# An antibody on the helix and strand of a bacterial nucleoid-associated protein

The surface covered by the binder, an antibody Fv, comprised one face of a long helix, a neighbouring glutamate-rich strand and the loop at that strand's end. It belonged to the bacterial nucleoid-associated protein UT28_C0001G0047.

Target sequence: MLDKAKQLYDLQKKARAIQKELKETEVEAKAANGLVSVVFNGEQHIQEVVIDESLLKPENKRDLEKALQQCIAEAVSRVQALAAEKMKAIAGDLNIPGM

Starting heavy and light chains: VH: EVKLEESGGGLVQPGGSMKLSCAASGFTFLAYAMNWVRQSPEKGLEWVAEISPGVDDPAIYYAESVKERFTILRDDSKSSVYLQMNSLRAEDTGIYYCSREALRSRSQKNNGLDVWGAGTTVTVSS VL: DIQMTQSPTSLSASVGETVTITCRTSENIGKDLTWYQQKQGKSPQVLVYNAATLADGVPSRFSGSGSGTQYSLKINSLQPEDFGTYYCQHYSKGTWTFGGGTKLEIK

The predicted pose of the binder on its target:
Amino acid sequence: MLDKAKQLYDLQKKARAIQKELKETEVEAKAANGLVSVVFNGEQHIQEVVIDESLLKPENKRDLEKALQQCIAEAVSRVQALAAEKMKAIAGDLNIPGM
Amino acid sequence: EVKLEESGGGLVQPGGSMKLSCAASGFTFLAYAMNWVRQSPEKGLEWVAEISPGVDDPAIYYAESVKERFTILRDDSKSSVYLQMNSLRAEDTGIYYCSREALRSRSQKNNGLDVWGAGTTVTVSS
Amino acid sequence: DIQMTQSPTSLSASVGETVTITCRTSENIGKDLTWYQQKQGKSPQVLVYNAATLADGVPSRFSGSGSGTQYSLKINSLQPEDFGTYYCQHYSKGTWTFGGGTKLEIK
């Protein structure tokens, strides 16, 4: 009873520390030769979108849409990989069966 | 321990080809953009190429001096980066480093290469 | 493309001295400048991000400053392990640009 309550506390503390670390970690993805970028944090929340003014013309609409789609897909994939690896590390540290 | 280990350098004739490899370990390779940077006594450090993560359509950038001659590749399943070099010239001679692009934090923009390998030497000479 | 000019190209100094290395850019890059140290026979290591933020494990005798088009790396009370080559670097629009380097030699 008491040992299991302590284990649950320790697990919750570790999970919260990882969540805080993920919130502070950011990935910048770039497209269109660096003229478009997005930033996501490790919780997959968008933090920034930057579009160079040279792309803010009607004739660039399709290129801009493609660049944004590429940036967002990359950023999400990268932050998902970071989160998965950190969760894998905590499972290994706690030696949780079936994980 | 975060580690990058380059290989594949050596002597090659002008006009020849060579493929460099970089093996990564100790970090979440899928989350990081990777770079090649070369060094010579005449030019110091010179960026060569960057490849972002992405299985089907990674973002790729080249220095103008190597564009259309060099190809950067990554294999995420092997945690590896490659540099295929064709039509080599004497000015391509140098030490070639594999490097990892730092992630940023919320409070600051960290635009730097935070992990470097020991480098592999390419000599282009007759 | 942005031009980055380091000065001096080389510098001789004694242990215990204070030195300053500069990097000038052809355009305003704000705080987006990184400093590297390369000891002889080794690969580069990051010293300073964002013009002034020390990388982890870097001694406090190093400091970076500047913004806009002029940046400095200051090394207080030089130690024997500080000798080597120093590079500034900027990233913009898919391009990584390095300065020409400053070689710091023991006097």

All structures and effects on binding described here were computed predictions, and none was measured. Residues are numbered sequentially along each chain, not by an antibody scheme.

## The acidic strand and the helix face

Step 1 combined heavy A33P and R104L, and was predicted to bind more tightly than the start. Proline rested against target R78, which alanine had only grazed. Leucine gave up arginine's salt bridges to target E26, E28 and E48 but kept the backbone hydrogen bond to E26. The added packing may have outweighed those charge pairs, and this variant became the working design.

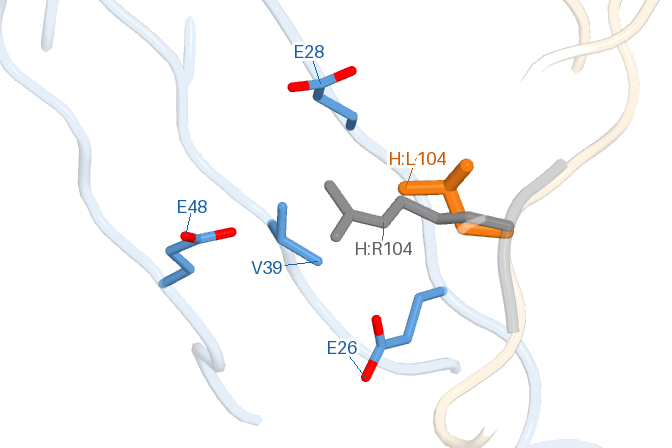
Heavy R104L beside target E26, E28, V39 and E48, with the old side chain gray, the new one orange and target residues blue. Each close-up shows one of several predicted models, with close polar atoms joined by dashes; the text counts only contacts that most of the models share.

In step 2, heavy P53L and S107N brought a large predicted loss. Leucine lay against target R78 as proline had, asparagine lost a faint touch on target E24, and the salt bridge from heavy K109 to target E26 disappeared. Proline's rigid ring may have been shaping CDR-H2. Neither replacement was kept.

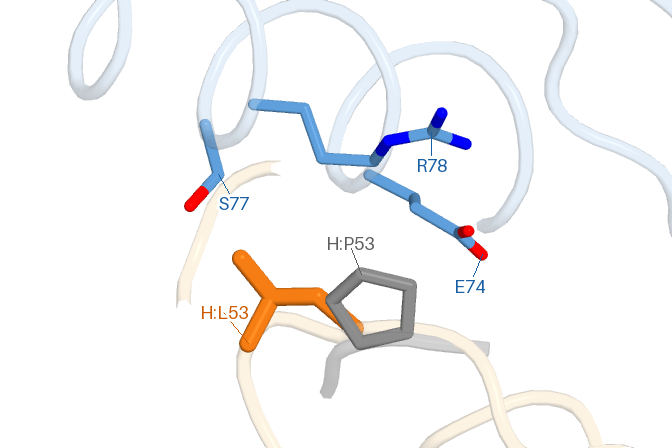
Heavy P53L with target E74, S77 and R78.

Heavy E50D, D57S and A59V, in step 3, came out far behind in the prediction. The variant could not be placed reliably on the target, so its contacts were unknown. Heavy E50 had formed a salt bridge with target K30, a reach that the shorter aspartate may have lacked.

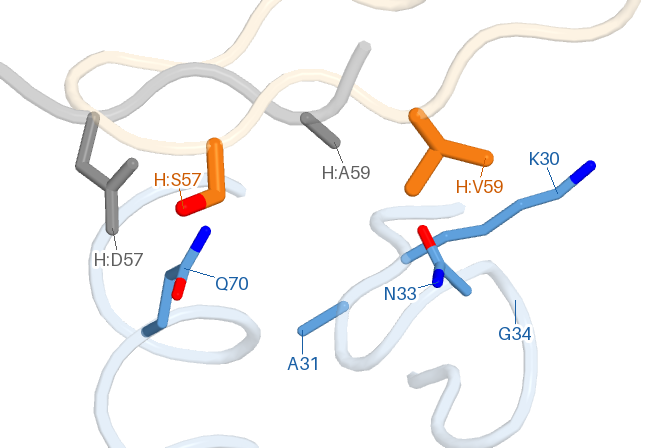
Heavy A59V and D57S near target K30, A31, N33, G34 and Q70.

Step 4, with heavy A31Y, P53A and L104V, was expected to hurt badly and yielded no trustworthy complex. Heavy A31 had sat against target L82 while making a backbone hydrogen bond to target R78. Tyrosine may have been too large there, although the other replacements also shrank contacting side chains.

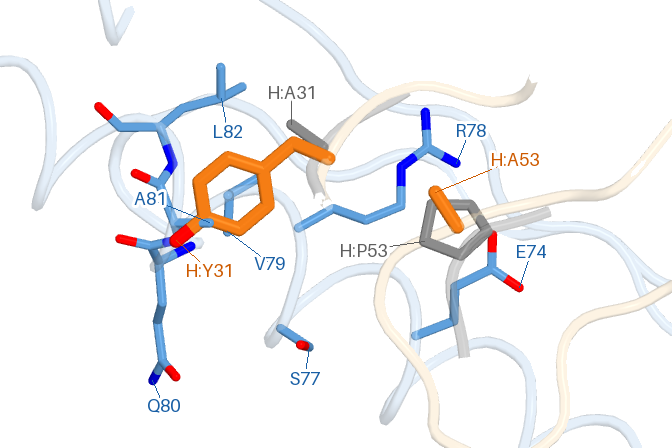
Heavy A31Y and P53A, laid onto the earlier design's pose, near target E74, S77, R78, A81 and L82.

## CDR-H3 and the surrounding loops

Step 5 paired heavy L103R with light K93P and was predicted to bind far more weakly, with the binding position left uncertain. The heavy leucine had nestled against target T25 and L82, plausibly a poor place for a charge. Proline also removed the amine that had paired with target D52.

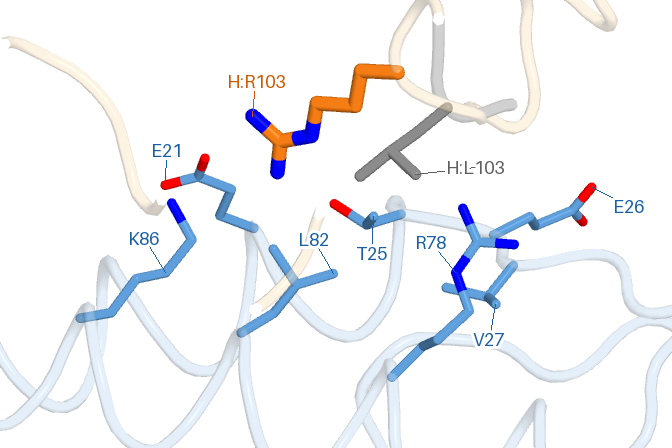
Heavy L103R among target T25, V27, R78 and L82.

Heavy L30S, D57K and S105I made step 6 a large predicted loss. Heavy positions 30 and 105 stayed marginal, while lysine lost aspartate's backbone hydrogen bond to target Q70. Heavy K109 released target E26, though heavy S107 gained hydrogen bonds to it. These mixed changes did not clearly explain the result.

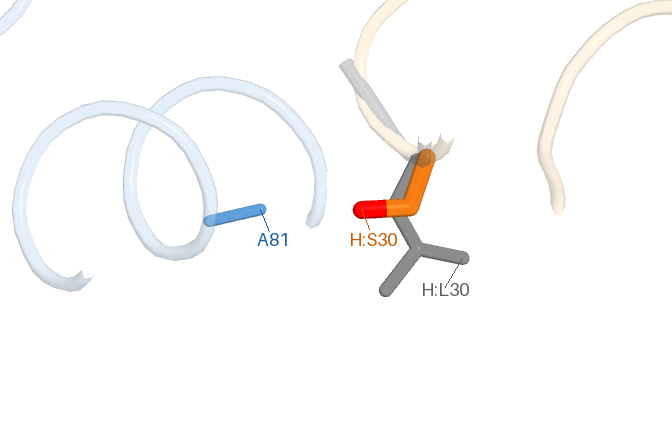
Heavy L30S beside target A81.

In step 7, heavy P33W and S107R fell far behind in the prediction, and no dependable arrangement of the complex emerged. Tryptophan may have overfilled the space that proline had occupied against target R78. The serine had only brushed target E24.

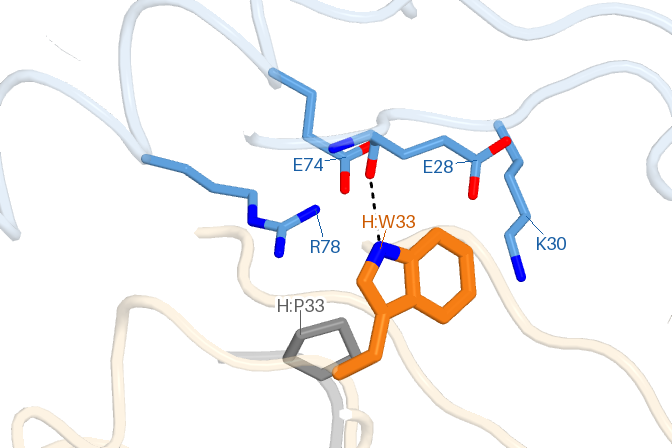
Heavy P33W near target E28, K30, E74 and R78.

Step 8 introduced heavy D57P and K109R, which together were expected to help. Lysine had paired with target E26, and arginine, with its broader charged group, reached target E48 as well. Proline gave up the hydrogen bond to target Q70, but heavy V55 settled against target A73 and heavy N111 gained a hydrogen bond to target E28. Both replacements entered the working design.

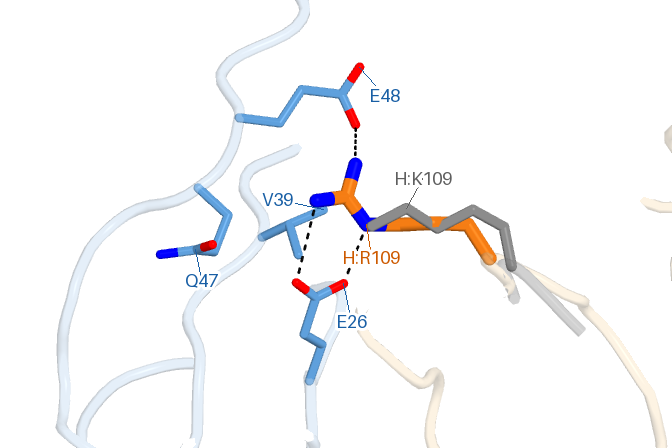
Heavy K109R with target E26, V39, Q47 and E48.

## The helix end and the adjoining strand

Heavy T28D and R106G, in step 9, were predicted to weaken binding greatly. Threonine had lain against target A81, L82 and E85, whereas aspartate touched only E85 and put a like charge beside it. Glycine preserved the backbone hydrogen bond to target E24 but lost arginine's salt bridge to it. Repulsion and lost attraction probably both contributed.

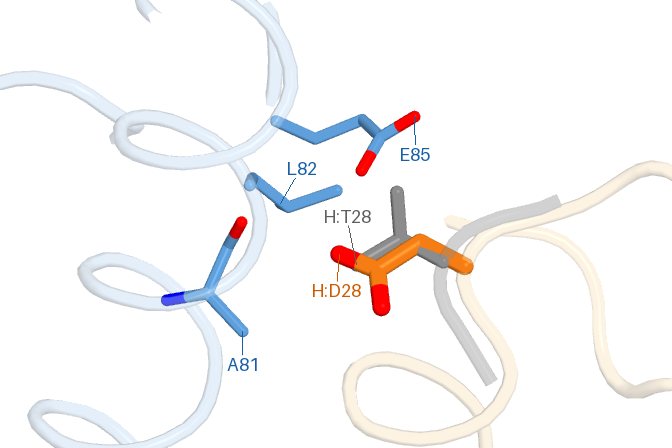
Heavy T28D beside target A81, L82 and E85.

Step 10, heavy T28N with L103I, came out behind in the prediction. Asparagine hydrogen-bonded to the backbone of target A81 but left L82, and isoleucine kept target L82 but left T25. The salt bridge from heavy E101 to target K30 also went. Side chains of similar size seemingly fitted less well, and the working design stood.

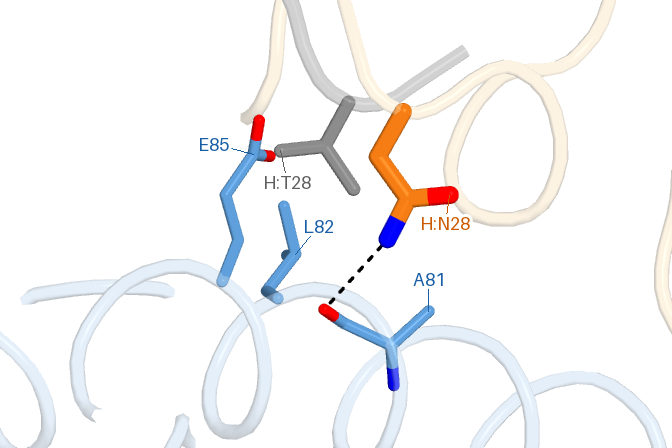
Heavy T28N beside target A81, L82 and E85.

Step 11 reversed the first replacements with heavy P33A and L104R, and was a predicted loss. Arginine regained its salt bridges to target E26, E28 and E48, but alanine drew back from target R78. Heavy R109 lost target E26 and heavy N111 lost target E28, suggesting competition for the same glutamates. Proline and leucine stayed, their separate contributions unresolved.

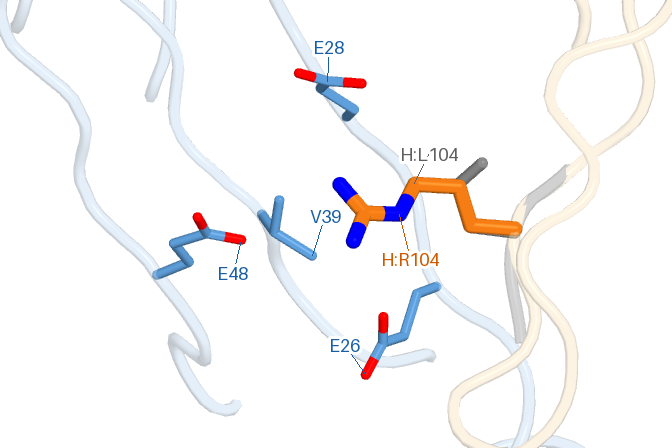
Heavy L104R with target E26, E28, V39 and E48.

## Around target K30 and along both flanks

In step 12, heavy A59Y, S105I and N111R were predicted to tighten binding. Where alanine had made only glancing contact, tyrosine spread across target K30, A31, N33 and G34 and hydrogen-bonded to the G34 backbone. Arginine turned a hydrogen bond with target E28 into a salt bridge, while isoleucine remained peripheral. These gains apparently outweighed the lost bonds from heavy R109 to target E26 and from light Y91 to target K30. All three replacements joined the working design.

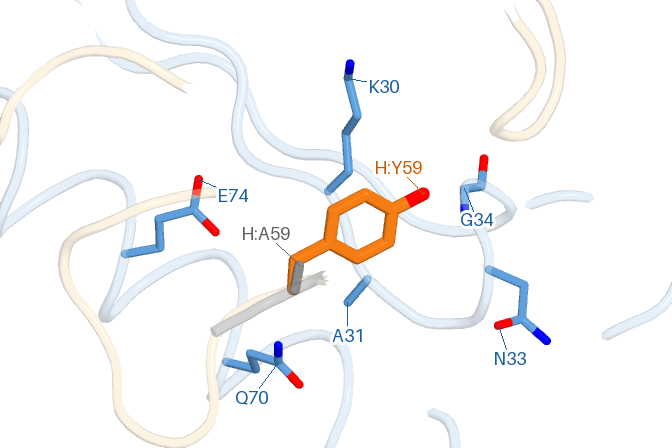
Heavy A59Y with target K30, A31, N33, G34, Q70 and E74.

Heavy G54H and light W96V, in step 13, were expected to hurt considerably. Glycine's backbone hydrogen bond to target S77 vanished, perhaps because that close approach left no room for histidine. Valine lost tryptophan's slight contact with target K30, and the smaller side chain may also have disturbed the pairing of heavy and light.

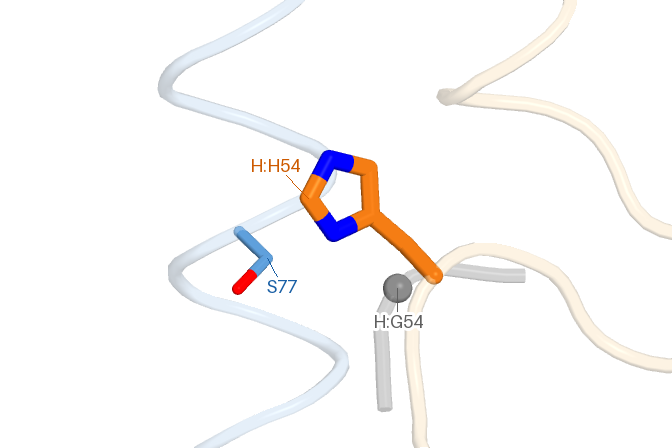
Heavy G54H beside target S77.

Step 14 tried heavy L30M and P53S, for a large predicted loss. Methionine reached target S77, but serine only skimmed target R78, where proline had packed. Heavy S52 lost its hydrogen bond to target E74, and heavy Y59 its bond to target G34, again suggesting that proline had held CDR-H2 in shape.

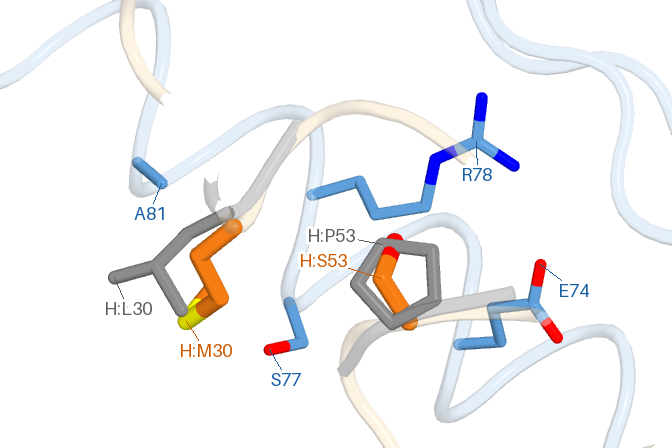
Heavy L30M and P53S with target E74, S77, R78 and A81.

With heavy T28I and E50M, step 15 came out far behind in the prediction. Isoleucine added contact with target L82 to threonine's contacts with A81 and E85. Methionine, being uncharged, could not keep the salt bridge to target K30, which seemed the likelier cause.

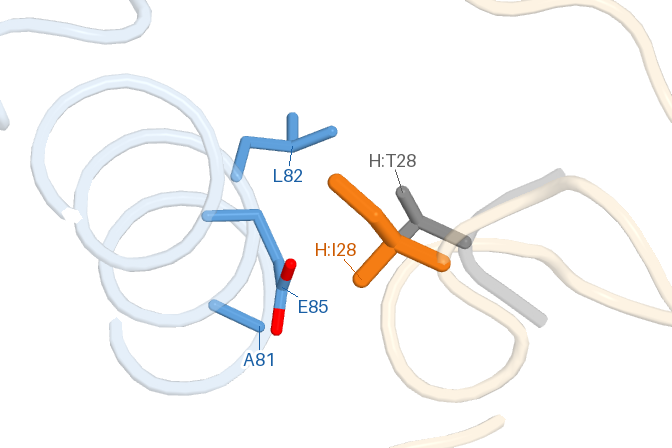
Heavy T28I beside target A81, L82 and E85.

Step 16, heavy L104Y and R106K, was predicted to bind much more weakly. Tyrosine gained a hydrogen bond to target E28 but lost leucine's contact with target V39. Lysine, though still positive, did not keep the salt bridge to target E24. Both backbone hydrogen bonds survived, so side-chain fit probably mattered.

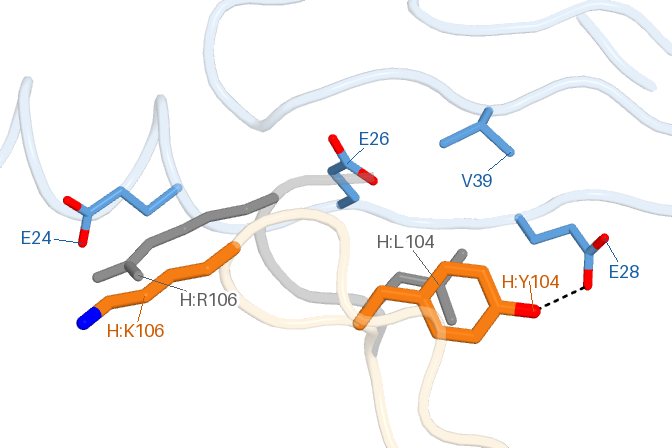
Heavy L104Y and R106K with target E24, E26, E28 and V39.

## What the target wants from a binder

The working design from step 12 was the best overall, and came out far ahead of the start in the prediction. It carried heavy A33P, D57P, A59Y, R104L, S105I, K109R and N111R, with the light chain unchanged.

Final sequences: VH: EVKLEESGGGLVQPGGSMKLSCAASGFTFLAYPMNWVRQSPEKGLEWVAEISPGVDPPYIYYAESVKERFTILRDDSKSSVYLQMNSLRAEDTGIYYCSREALLIRSQRNRGLDVWGAGTTVTVSS VL: DIQMTQSPTSLSASVGETVTITCRTSENIGKDLTWYQQKQGKSPQVLVYNAATLADGVPSRFSGSGSGTQYSLKINSLQPEDFGTYYCQHYSKGTWTFGGGTKLEIK

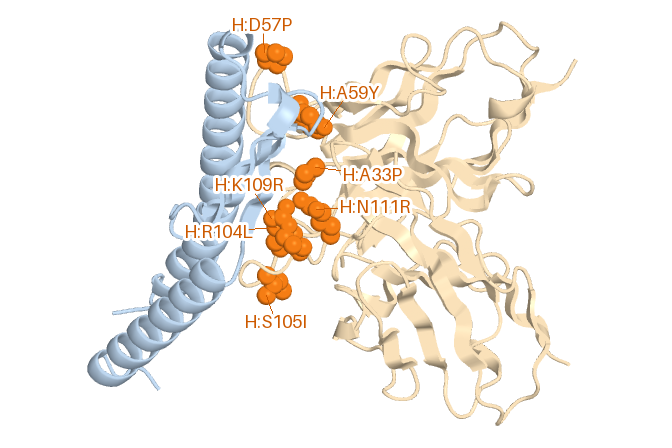
The whole final complex, with the target pale blue, the binder pale orange and side chains that differ from the start as orange spheres.

Every step changed several residues, so preferences at single positions remained inferences. Along the target helix, the predictions favored compact residues: heavy T28 and A31 around target A81 and L82, heavy P33 and P53 against target R78, and heavy G54 at target S77.

Along the acidic edge, they favored backbone hydrogen bonds from heavy L104 and R106, with leucines at heavy 103 and 104 for packing. Arginines at heavy 106, 109 and 111 suited target E24, E28 and E48. Target K30 was best served by glutamates at heavy 50 and 101, and the adjoining loop by the broad ring of heavy Y59. Light Y91 lay against target K30, and light K93 paired with target D52.

The predictions disfavored bulk at heavy 31, 33 and 54, an acid facing target E85, a charge at heavy 103, and any tested substitute for heavy E50, P53 or R106. Extra salt bridges did not guarantee a predicted gain, as the variants with arginine at heavy 104 showed.